# Side-chain swaps in a nanobody against a bacterial DUF4440 domain-containing protein

The target, a DUF4440 domain-containing protein: MEISRKDRETLERLEQELWDSDIDKERLQELLADDFFEFGRSGRVWYRENTLATTRQKKDTLSPLPELHIRLLDENIAQVTYDSAFSYDGIVEHTHRNSIWSRTTNGWELRFHQGTPFSLPPENQE

The starting nanobody, numbered sequentially: QVQLQESGGGLVQAGGSLRLSCAASAADISNYDMGWYRQAPGKERAAAAAAIGDDRTYAADSVKGRFTISRDNAKNTVYLQMNSLKPEDTAVYYCAASGPLPRSPRYWGQGTQVTVSS

In silico complex, binder last:
């Protein structure tokens, strides 16, 4: 099943919005499905209420997101995968990321997000 | 914005104990991973010593069995119980709060000095 260009462009924008430091809590509430949850980098399970309660601040990294891979798992279910790089205290953390979006009558909603940290090989980075 | 205030540091002889406290305001710590980081003399960055998520804890190998992290959500406070202290535990200890997304940054307290004399 191949994703339409319109849906791909929509999902690319929506995934980027999750990383936008300007997104406010009301907008994040609109993007997150009622049963949203995520597996955080620490291994903790974060439920919708937890994610909405944490604060965000502007950072110079990770925007825009490059190299998003988007596929339909079903007519109304899309998977977005990519790698992110985020600088913590001068150390760049690389993370494999996975998002599951579902299409509703009100548009696409995020059902699940997961980040899995990984290490790049030393000195011979591609 | 999450605000964190450490207390309980000081000078202690080797083998002794200290209890650090981190009081939080402007946010409910139950919605964060909480941690204690320490920056030893001459090091550029603080390294994680102990951390607590929902109900799981972590302690670095160098302090495992000696340091215990806990939280009291009703008091919005995180504790670090440090036993069997060694001179190499000398550092500035920082409380930190982390959320699930990378754009939810790690929030830091001002730090509290722990000095362990031989």
């Amino acid at each position: 099943m191949e994703i339409s260009r319109k849906d791909r462009e929509t999902l690319e924008r929506l995934e980027q919005e999750l990383w936008d430091s300007d997104i406010d809590k009301e907008r994040l509430q609109e993007l997150l499905a009622d049963d949203f949850f995520e597996f955080g980098r620490s291994g903790r399970v974060w439920y919708r209420e937890n994610t909405l309660a944490t604060t965000r601040q502007k950072k110079d990294t990770l925007s825009p997101l490059p190299e998003l891979h988007i596929r339909l798992l079903d007519e109304n279910i899309a998977q977005v995968t990519y790698d992110s790089a985020f600088s913590y205290d001068g150390i760049v953390e690389h993370t494999h990321r996975n998002s599951i979006w579902s299409r509703t009558t009100n548009g696409w909603e995020l059902r699940f997000h997961q980040g899995t940290p990984f290490s790049l090989p030393p000195e011979n980075q591609e | 914005q999450v605000q964190l205030q450490e207390s309980g540091g000081g000078l202690v002889q080797a083998g002794g104990s200290l209890r650090l406290s981190c009081a939080a305001s402007a946010a409910d710590i139950s919605n964060y991973d909480m941690g204690w980081y320490r920056q030893a003399p001459g090091k550029e960055r603080a390294a994680a010593a102990a951390a607590i998520g929902d109900d799981r804890t972590y302690a670095a190998d160098s302090v495992k069995g000696r340091f215990t992290i806990s939280r009291d959500n009703a008091k919005n406070t995180v504790y670090l119980q440090m036993n069997s202290l060694k001179p190499e535990d000398t550092a500035v200890y920082y409380c930190a709060a982390s959320g699930p997304l990378p754009r939810s940054p790690r929030y830091w307290g001002q730090g509290t000095q722990v000095t362990v004399s031989s």

All structures and binding effects here are computed predictions, not measurements.

## Round 1: tyrosine 32 to valine

In the nanobody's CDR1 loop, Tyr32 rests on the target's Thr54, hydrogen-bonds to the Thr55 backbone and uses its own backbone to bond with Arg44.

The swap ranks far worse than the start, with no reliable binding pose. Valine is probably too short to replace the ring, and it has no hydroxyl.

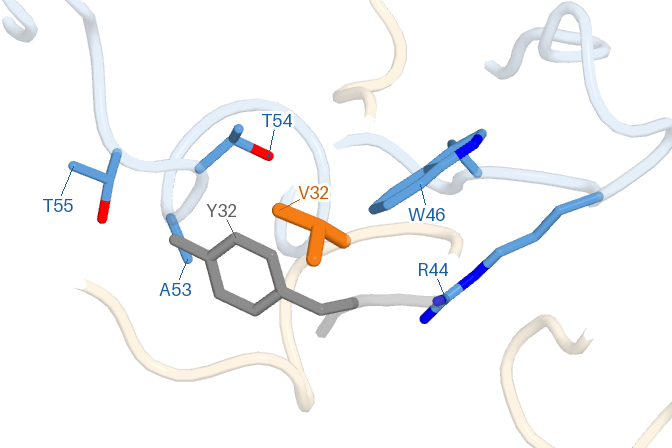
Tyrosine 32 (gray) to valine (orange), with target Arg44, Thr54 and Thr55 (blue). Dashes in these pictures mark polar contacts in a single prediction; the discussion ignores those that don't recur across predictions.

## Round 2: aspartate 33 to threonine, arginine 103 to tryptophan, proline 105 to histidine

CDR1's Asp33 forms a salt bridge with target Arg44, hydrogen-bonds to Ser42 and touches Trp46. In CDR3, Arg103 contacts target Trp19, Ser21 and Thr61, while Pro105 lies against target Arg56, Gln57 and Lys59.

Together, the swaps are predicted to weaken binding greatly. No dependable complex emerges. Losing the salt bridge may matter, but any of the three could be responsible.

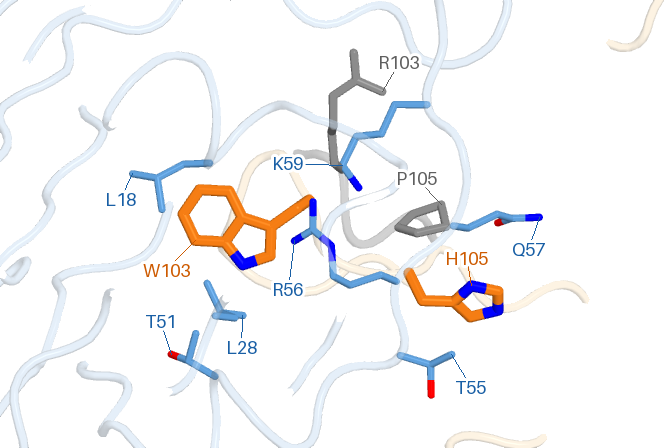
Arginine 103 to tryptophan and proline 105 to histidine, near target Leu28, Arg56 and Gln57.

## Round 3: leucine 101 to alanine, proline 102 to leucine

CDR3's Leu101 leans on target Glu38, and Pro102 on target Trp19, Phe86 and Arg97.

This pair ranks better and becomes the working design. The nanobody shifts, losing some CDR1 contacts. Ala101 makes backbone hydrogen bonds to target Glu38 and Arg97, while Leu102 settles among target Leu18, Thr51, Leu110 and His113 and bonds to Glu38 through its backbone. Leucine offers hydrophobic reach and a backbone NH that proline lacks, a plausible benefit, though the swaps share the credit.

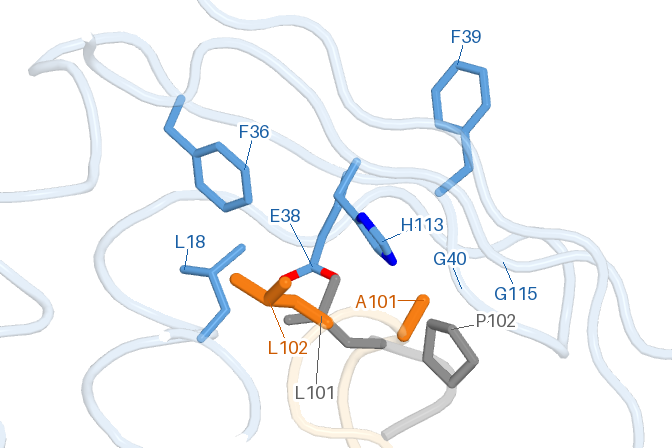
Leucine 101 to alanine and proline 102 to leucine, with the old binder overlaid on the new pose near target Leu18, Glu38 and His113.

## Round 4: glycine 99 to tyrosine, alanine 101 to tyrosine

CDR3's Gly99 only grazes target Arg41 and Trp46. Ala101 holds target Glu38 and Arg97 through its backbone.

The variant ranks far worse and cannot be placed with confidence. Two large rings may crowd a stretch of loop that needs to lie close to the target.

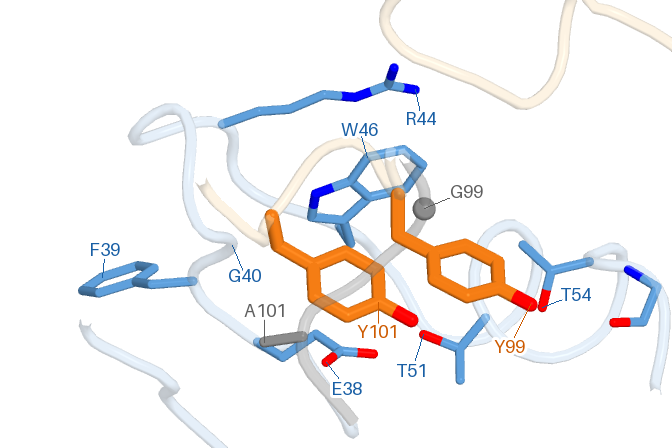
Glycine 99 and alanine 101 to tyrosine, overlaid on the earlier pose near target Glu38, Gly40 and Trp46.

## Round 5: arginine 103 to methionine

Arg103 now lies against target Leu28, Thr51 and the similarly charged Arg56.

Predicted binding is essentially unchanged, so arginine stays. Methionine touches only target Arg56, and relief from repulsion may offset the lost packing.

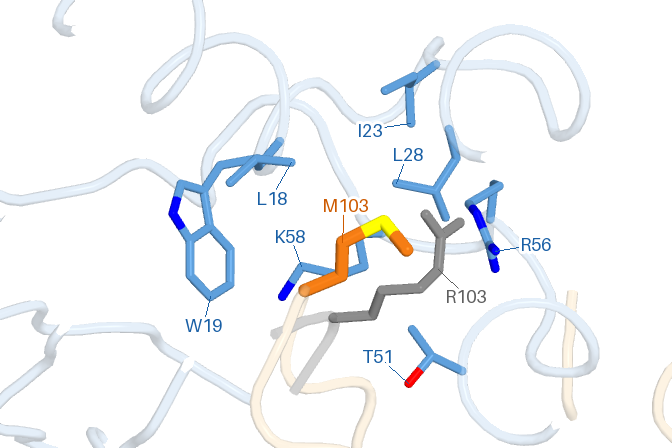
Arginine 103 to methionine, beside target Leu28, Thr51 and Arg56.

## Round 6: leucine 102 to glutamine, arginine 106 to tyrosine

Leu102 occupies the pocket around target Leu18, Leu110 and His113. CDR3's Arg106 touches target Arg41 and Tyr88.

Predicted binding weakens sharply. Gln102 keeps only target His113, and Tyr106 only target Tyr88. A polar amide in a largely hydrophobic pocket is a likely cost, although it is not tested alone.

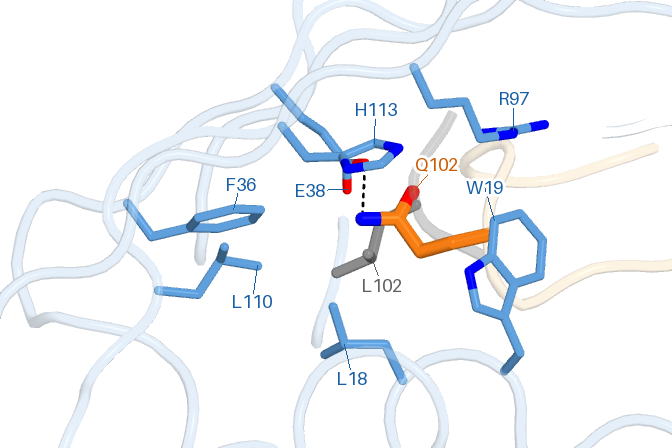
Leucine 102 to glutamine, among target Leu18, Leu110 and His113.

## Round 7: alanine 101 to leucine, arginine 103 to asparagine

Ala101's backbone bonds to target Glu38 and Arg97, while Arg103 meets target Leu28, Thr51 and Arg56.

The pair ranks far worse. In a shifted pose, Leu101 loses the Arg97 bond, and Asn103 trades packing for a hydrogen bond to the target's Thr51 backbone. As in round 4, bulk at 101 may unseat the loop.

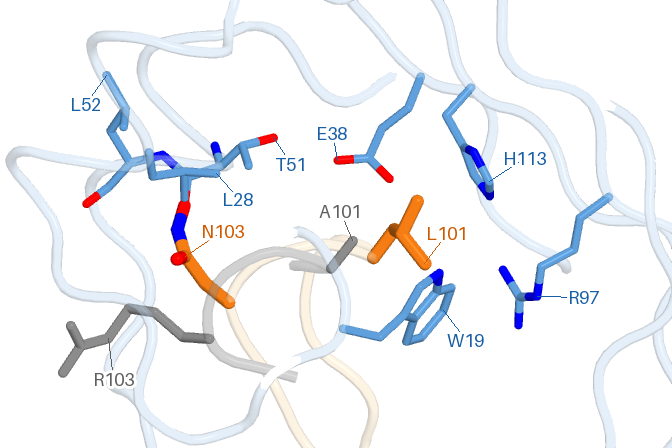
Alanine 101 to leucine and arginine 103 to asparagine, with the old binder overlaid on the new pose near target Glu38, Thr51 and Arg97.

## Round 8: aspartate 33 to glycine, arginine 103 to lysine

Asp33 engages target Ser42, Arg44 and Trp46, and Arg103 sits by target Leu28, Thr51 and Arg56.

The result ranks far worse, with no trustworthy pose. Lysine preserves the charge at 103, whereas glycine removes the side chain at 33, making that loss the likelier cause.

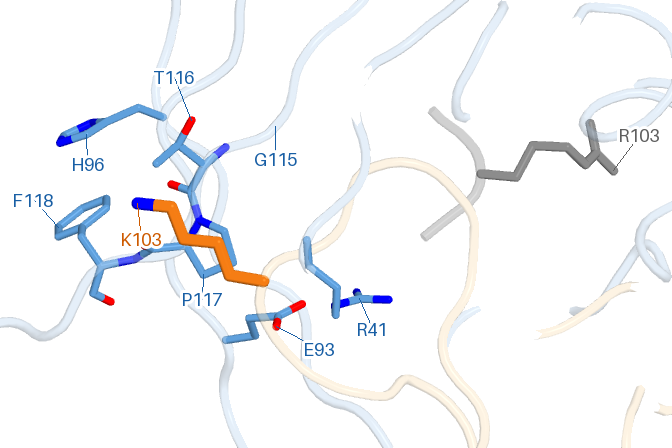
Arginine 103 to lysine, overlaid on the earlier pose with target Arg41, Glu93 and His96.

## Round 9: arginine 106 to leucine

Arg106 touches target Tyr88 and Arg41, another positive residue.

Leucine ranks about the same and is not kept. It retains the Tyr88 contact, and the nanobody's Ser98 gains a hydrogen bond to target Arg41. The charge at 106 seems dispensable here.

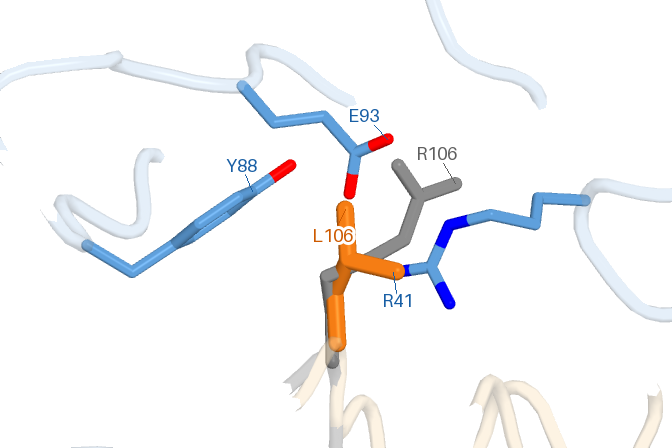
Arginine 106 to leucine, near target Arg41, Tyr88 and Glu93.

## Round 10: arginine 103 to isoleucine, serine 104 to threonine

Arg103 contacts target Leu28, Thr51 and Arg56. Its neighbor Ser104 touches target Trp19 and hydrogen-bonds to Tyr88 and Arg97.

These swaps are predicted to weaken binding. Ile103 loses target Thr51, and Thr104 exchanges serine's partners for a bond to target Thr54. Adjacent side chains that branch near the backbone may restrict the loop's shape.

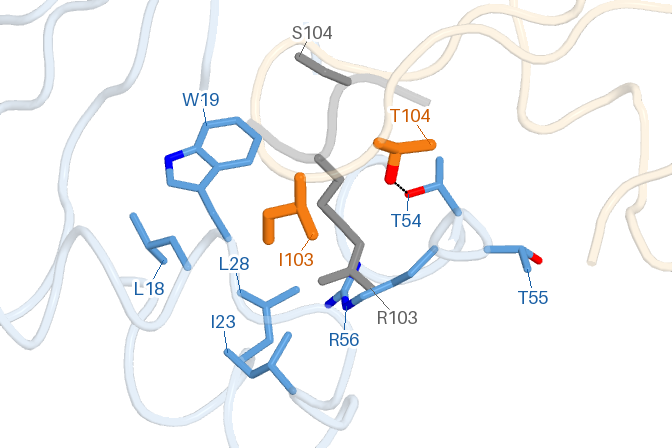
Arginine 103 to isoleucine and serine 104 to threonine, near target Trp19, Leu28 and Thr54.

## Round 11: serine 98 to arginine, proline 100 to glycine, arginine 103 to methionine

Within CDR3, Ser98 touches target Arg41, and Pro100 nestles against target Glu38, Trp46, Thr51 and Thr54. Arg103 remains beside the target's positive Arg56.

The trio ranks better and is carried forward. Arg98 forms a salt bridge with target Glu93, despite lying near Arg41. Gly100 makes little contact, Met103 rests on target Arg56, and CDR1 regains hydrogen bonds to target Arg44 and Asn50. Since methionine alone was neutral, the gain probably involves the salt bridge, a more flexible loop, or the combination.

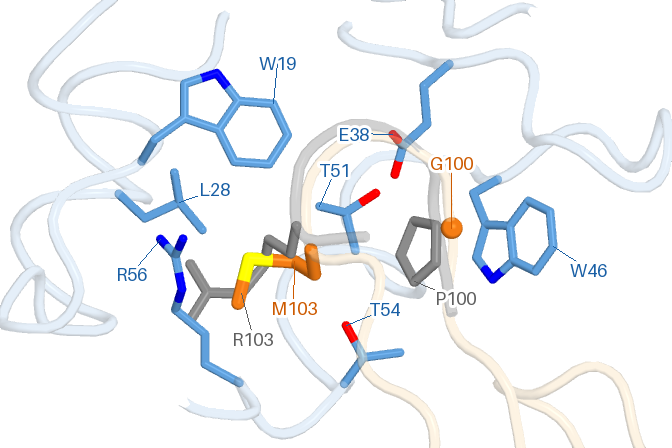
Proline 100 to glycine and arginine 103 to methionine, near target Glu38, Trp46 and Arg56.

## Round 12: asparagine 31 to lysine

CDR1's Asn31 hydrogen-bonds to target Asn50 and touches Ala53.

This single swap ranks far worse and leaves the pose uncertain. Lysine may be too long to reproduce that bond, and it brings positive charge toward target Arg44.

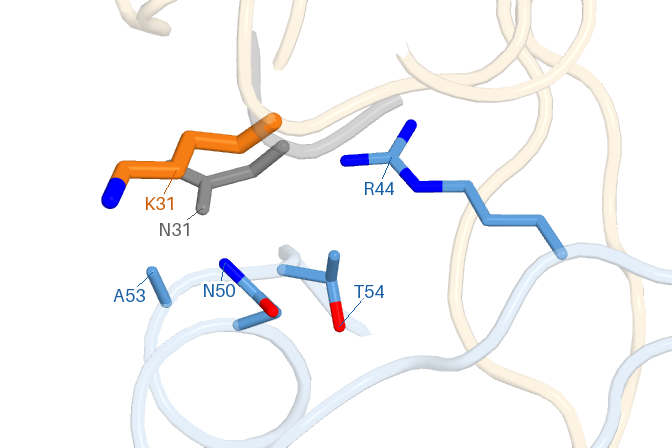
Asparagine 31 to lysine, overlaid on the earlier pose near target Arg44, Asn50 and Ala53.

## Round 13: proline 105 to glycine

Pro105 now rests against target Gln57.

Glycine is predicted to strengthen binding and joins the working design. Its backbone hydrogen-bonds to target Glu93, which gives up a salt bridge with the nanobody's Arg106. Leu102 gains a backbone bond to target Arg56, and Met103 reaches target Thr51 and Thr54. Removing proline's ring frees a backbone NH and probably lets the loop settle more closely.

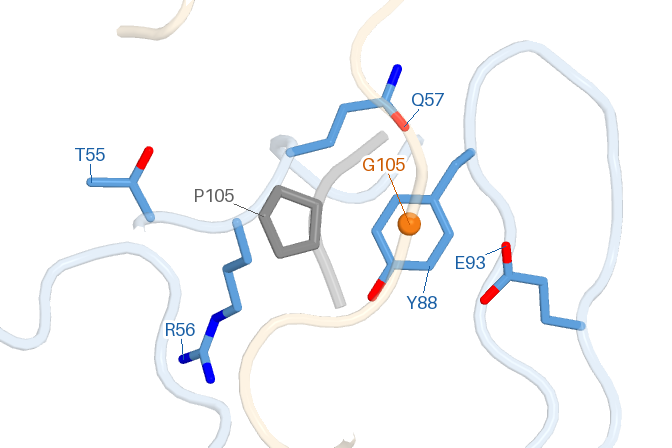
Proline 105 to glycine, near target Gln57, Tyr88 and Glu93.

## Round 14: tyrosine 32 to phenylalanine, isoleucine 52 to lysine, arginine 106 to phenylalanine

Tyr32 contacts target Arg44, Thr54 and Thr55. CDR2's Ile52 touches target Ser42, and Arg106's backbone bonds to target Gln57.

The combination ranks far worse. Phe32 loses the Thr55 hydrogen bond, Lys52 still touches Ser42, and Phe106 adds packing against target Tyr88 and Ile91. Gly105 also loses target Glu93. The missing hydroxyl or the new charge at 52 could contribute, but neither is isolated.

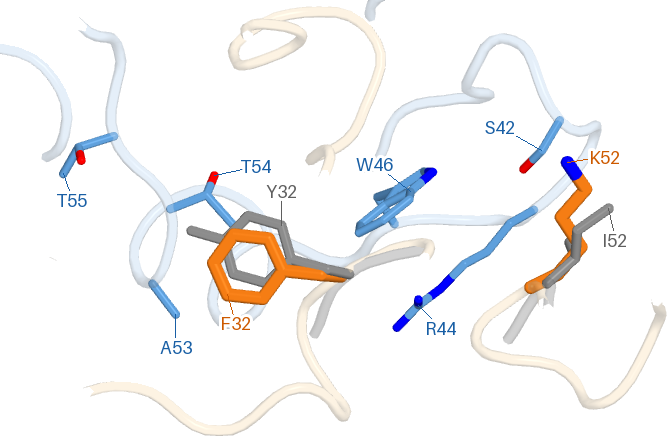
Tyrosine 32 to phenylalanine and isoleucine 52 to lysine, near target Ser42, Arg44 and Thr55.

## Round 15: leucine 102 to phenylalanine, glycine 105 to leucine

Leu102 now fits against target Trp19, Phe36, Glu38 and His113, with backbone bonds to Glu38 and Arg56. Gly105 bonds to target Glu93.

Predicted binding falls steeply. Phe102 contacts target Leu18, Trp19, Leu110 and His113, and Leu105 meets target Tyr88, but both positions lose their backbone bonds. The extra bulk seems to displace the loop.

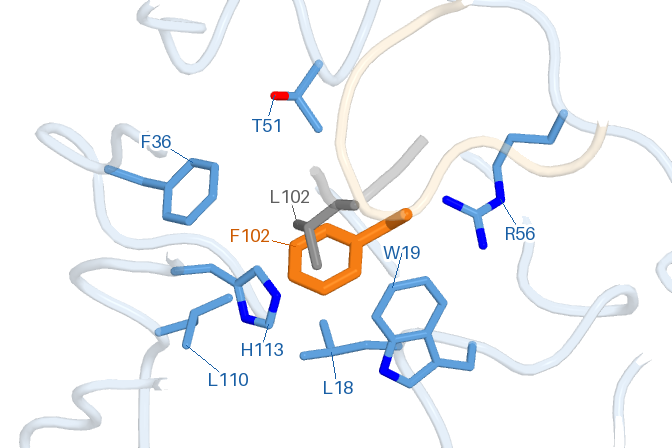
Leucine 102 to phenylalanine, among target Trp19, Phe36 and His113.

## Round 16: leucine 102 to phenylalanine

This time only Leu102 changes, with its pocket contacts and backbone bonds to target Glu38 and Arg56.

The swap ranks worse, though less severely than the previous pair. The ring meets the same target residues as in round 15 and again loses the backbone bonds. Phenylalanine appears oversized, and the comparison suggests that leucine at 105 added its own penalty.

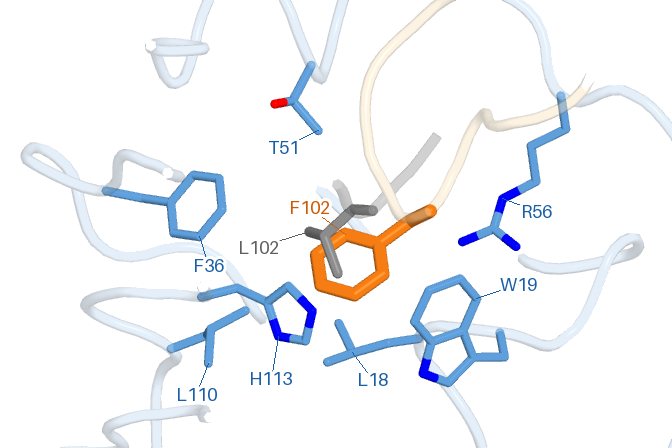
Leucine 102 to phenylalanine, with target Leu18, Trp19, Leu110 and His113.

## Round 17: aspartate 33 to lysine

Asp33 still pairs with target Arg44 and contacts Ser42 and Trp46.

Reversing its charge ranks far worse, and no convincing pose remains. Attraction to Arg44 probably becomes repulsion. Rounds 2 and 8, which also removed this aspartate, fit the idea that its negative charge matters.

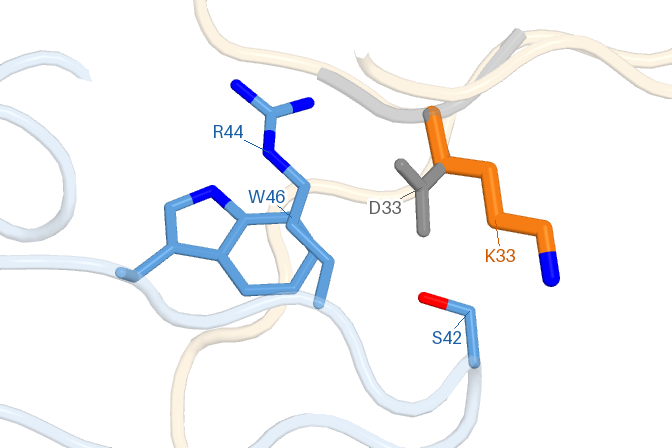
Aspartate 33 to lysine, overlaid on the earlier pose beside target Ser42, Arg44 and Trp46.

## Round 18: glycine 100 to threonine, glycine 105 to tyrosine, tyrosine 107 to leucine

Gly100 skims target Glu38, Gly40 and Trp46, and Gly105 bonds to target Glu93. CDR3's Tyr107 lies along target Thr55, Arg56 and Gln57, hydrogen-bonding to Thr55 and the Arg56 backbone.

These swaps are predicted to weaken binding greatly. Thr100 bonds to target Glu38, and Tyr105 spreads across target Thr55 to Gln57 and Tyr88. However, the Glu93 bond disappears and Leu107 keeps only target Gln57. The new contacts apparently cannot repay the lost bonds or flexibility.

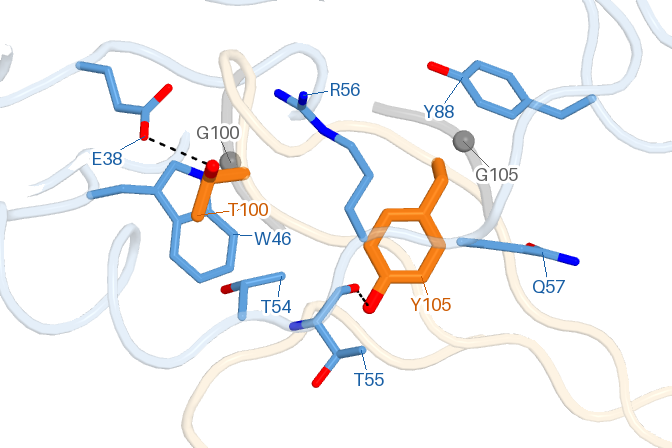
Glycine 100 to threonine and glycine 105 to tyrosine, near target Glu38, Thr55 and Tyr88.

## What this target wants from a binder

The best design comes from round 13 and ranks far better than the start, with a confidently predicted interface. It carries Arg98, Gly100, Ala101, Leu102, Met103 and Gly105, all in CDR3.

Its sequence: QVQLQESGGGLVQAGGSLRLSCAASAADISNYDMGWYRQAPGKERAAAAAAIGDDRTYAADSVKGRFTISRDNAKNTVYLQMNSLKPEDTAVYYCAARGGALMSGRYWGQGTQVTVSS

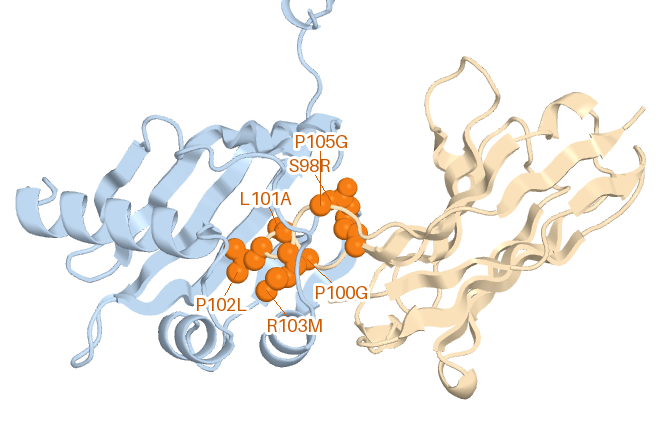
The final complex, with the target pale blue, the nanobody pale orange and side chains changed from the start as orange spheres.

In CDR1, the predictions favor keeping the polar contacts: a negative Asp33 against target Arg44, Tyr32's ring and hydroxyl at target Thr54 and Thr55, and Asn31's compact amide at target Asn50.

In CDR3, they favor a medium-sized hydrophobic anchor, Leu102, against target Trp19, Phe36 and His113. Small residues at 100, 101 and 105 seem to let the backbone bond to target Glu38, Arg97 and Glu93, although only glycine at 105 is tested alone. Arg98 adds a salt bridge to target Glu93, and Tyr107 covers target Thr55 to Gln57. Positions 103 and 106 are more forgiving, accepting methionine and leucine respectively.

The predictions argue against lysine at 31 or 33, valine at 32, an aromatic ring or probably a polar side chain at 102, and added bulk at CDR3's small residues.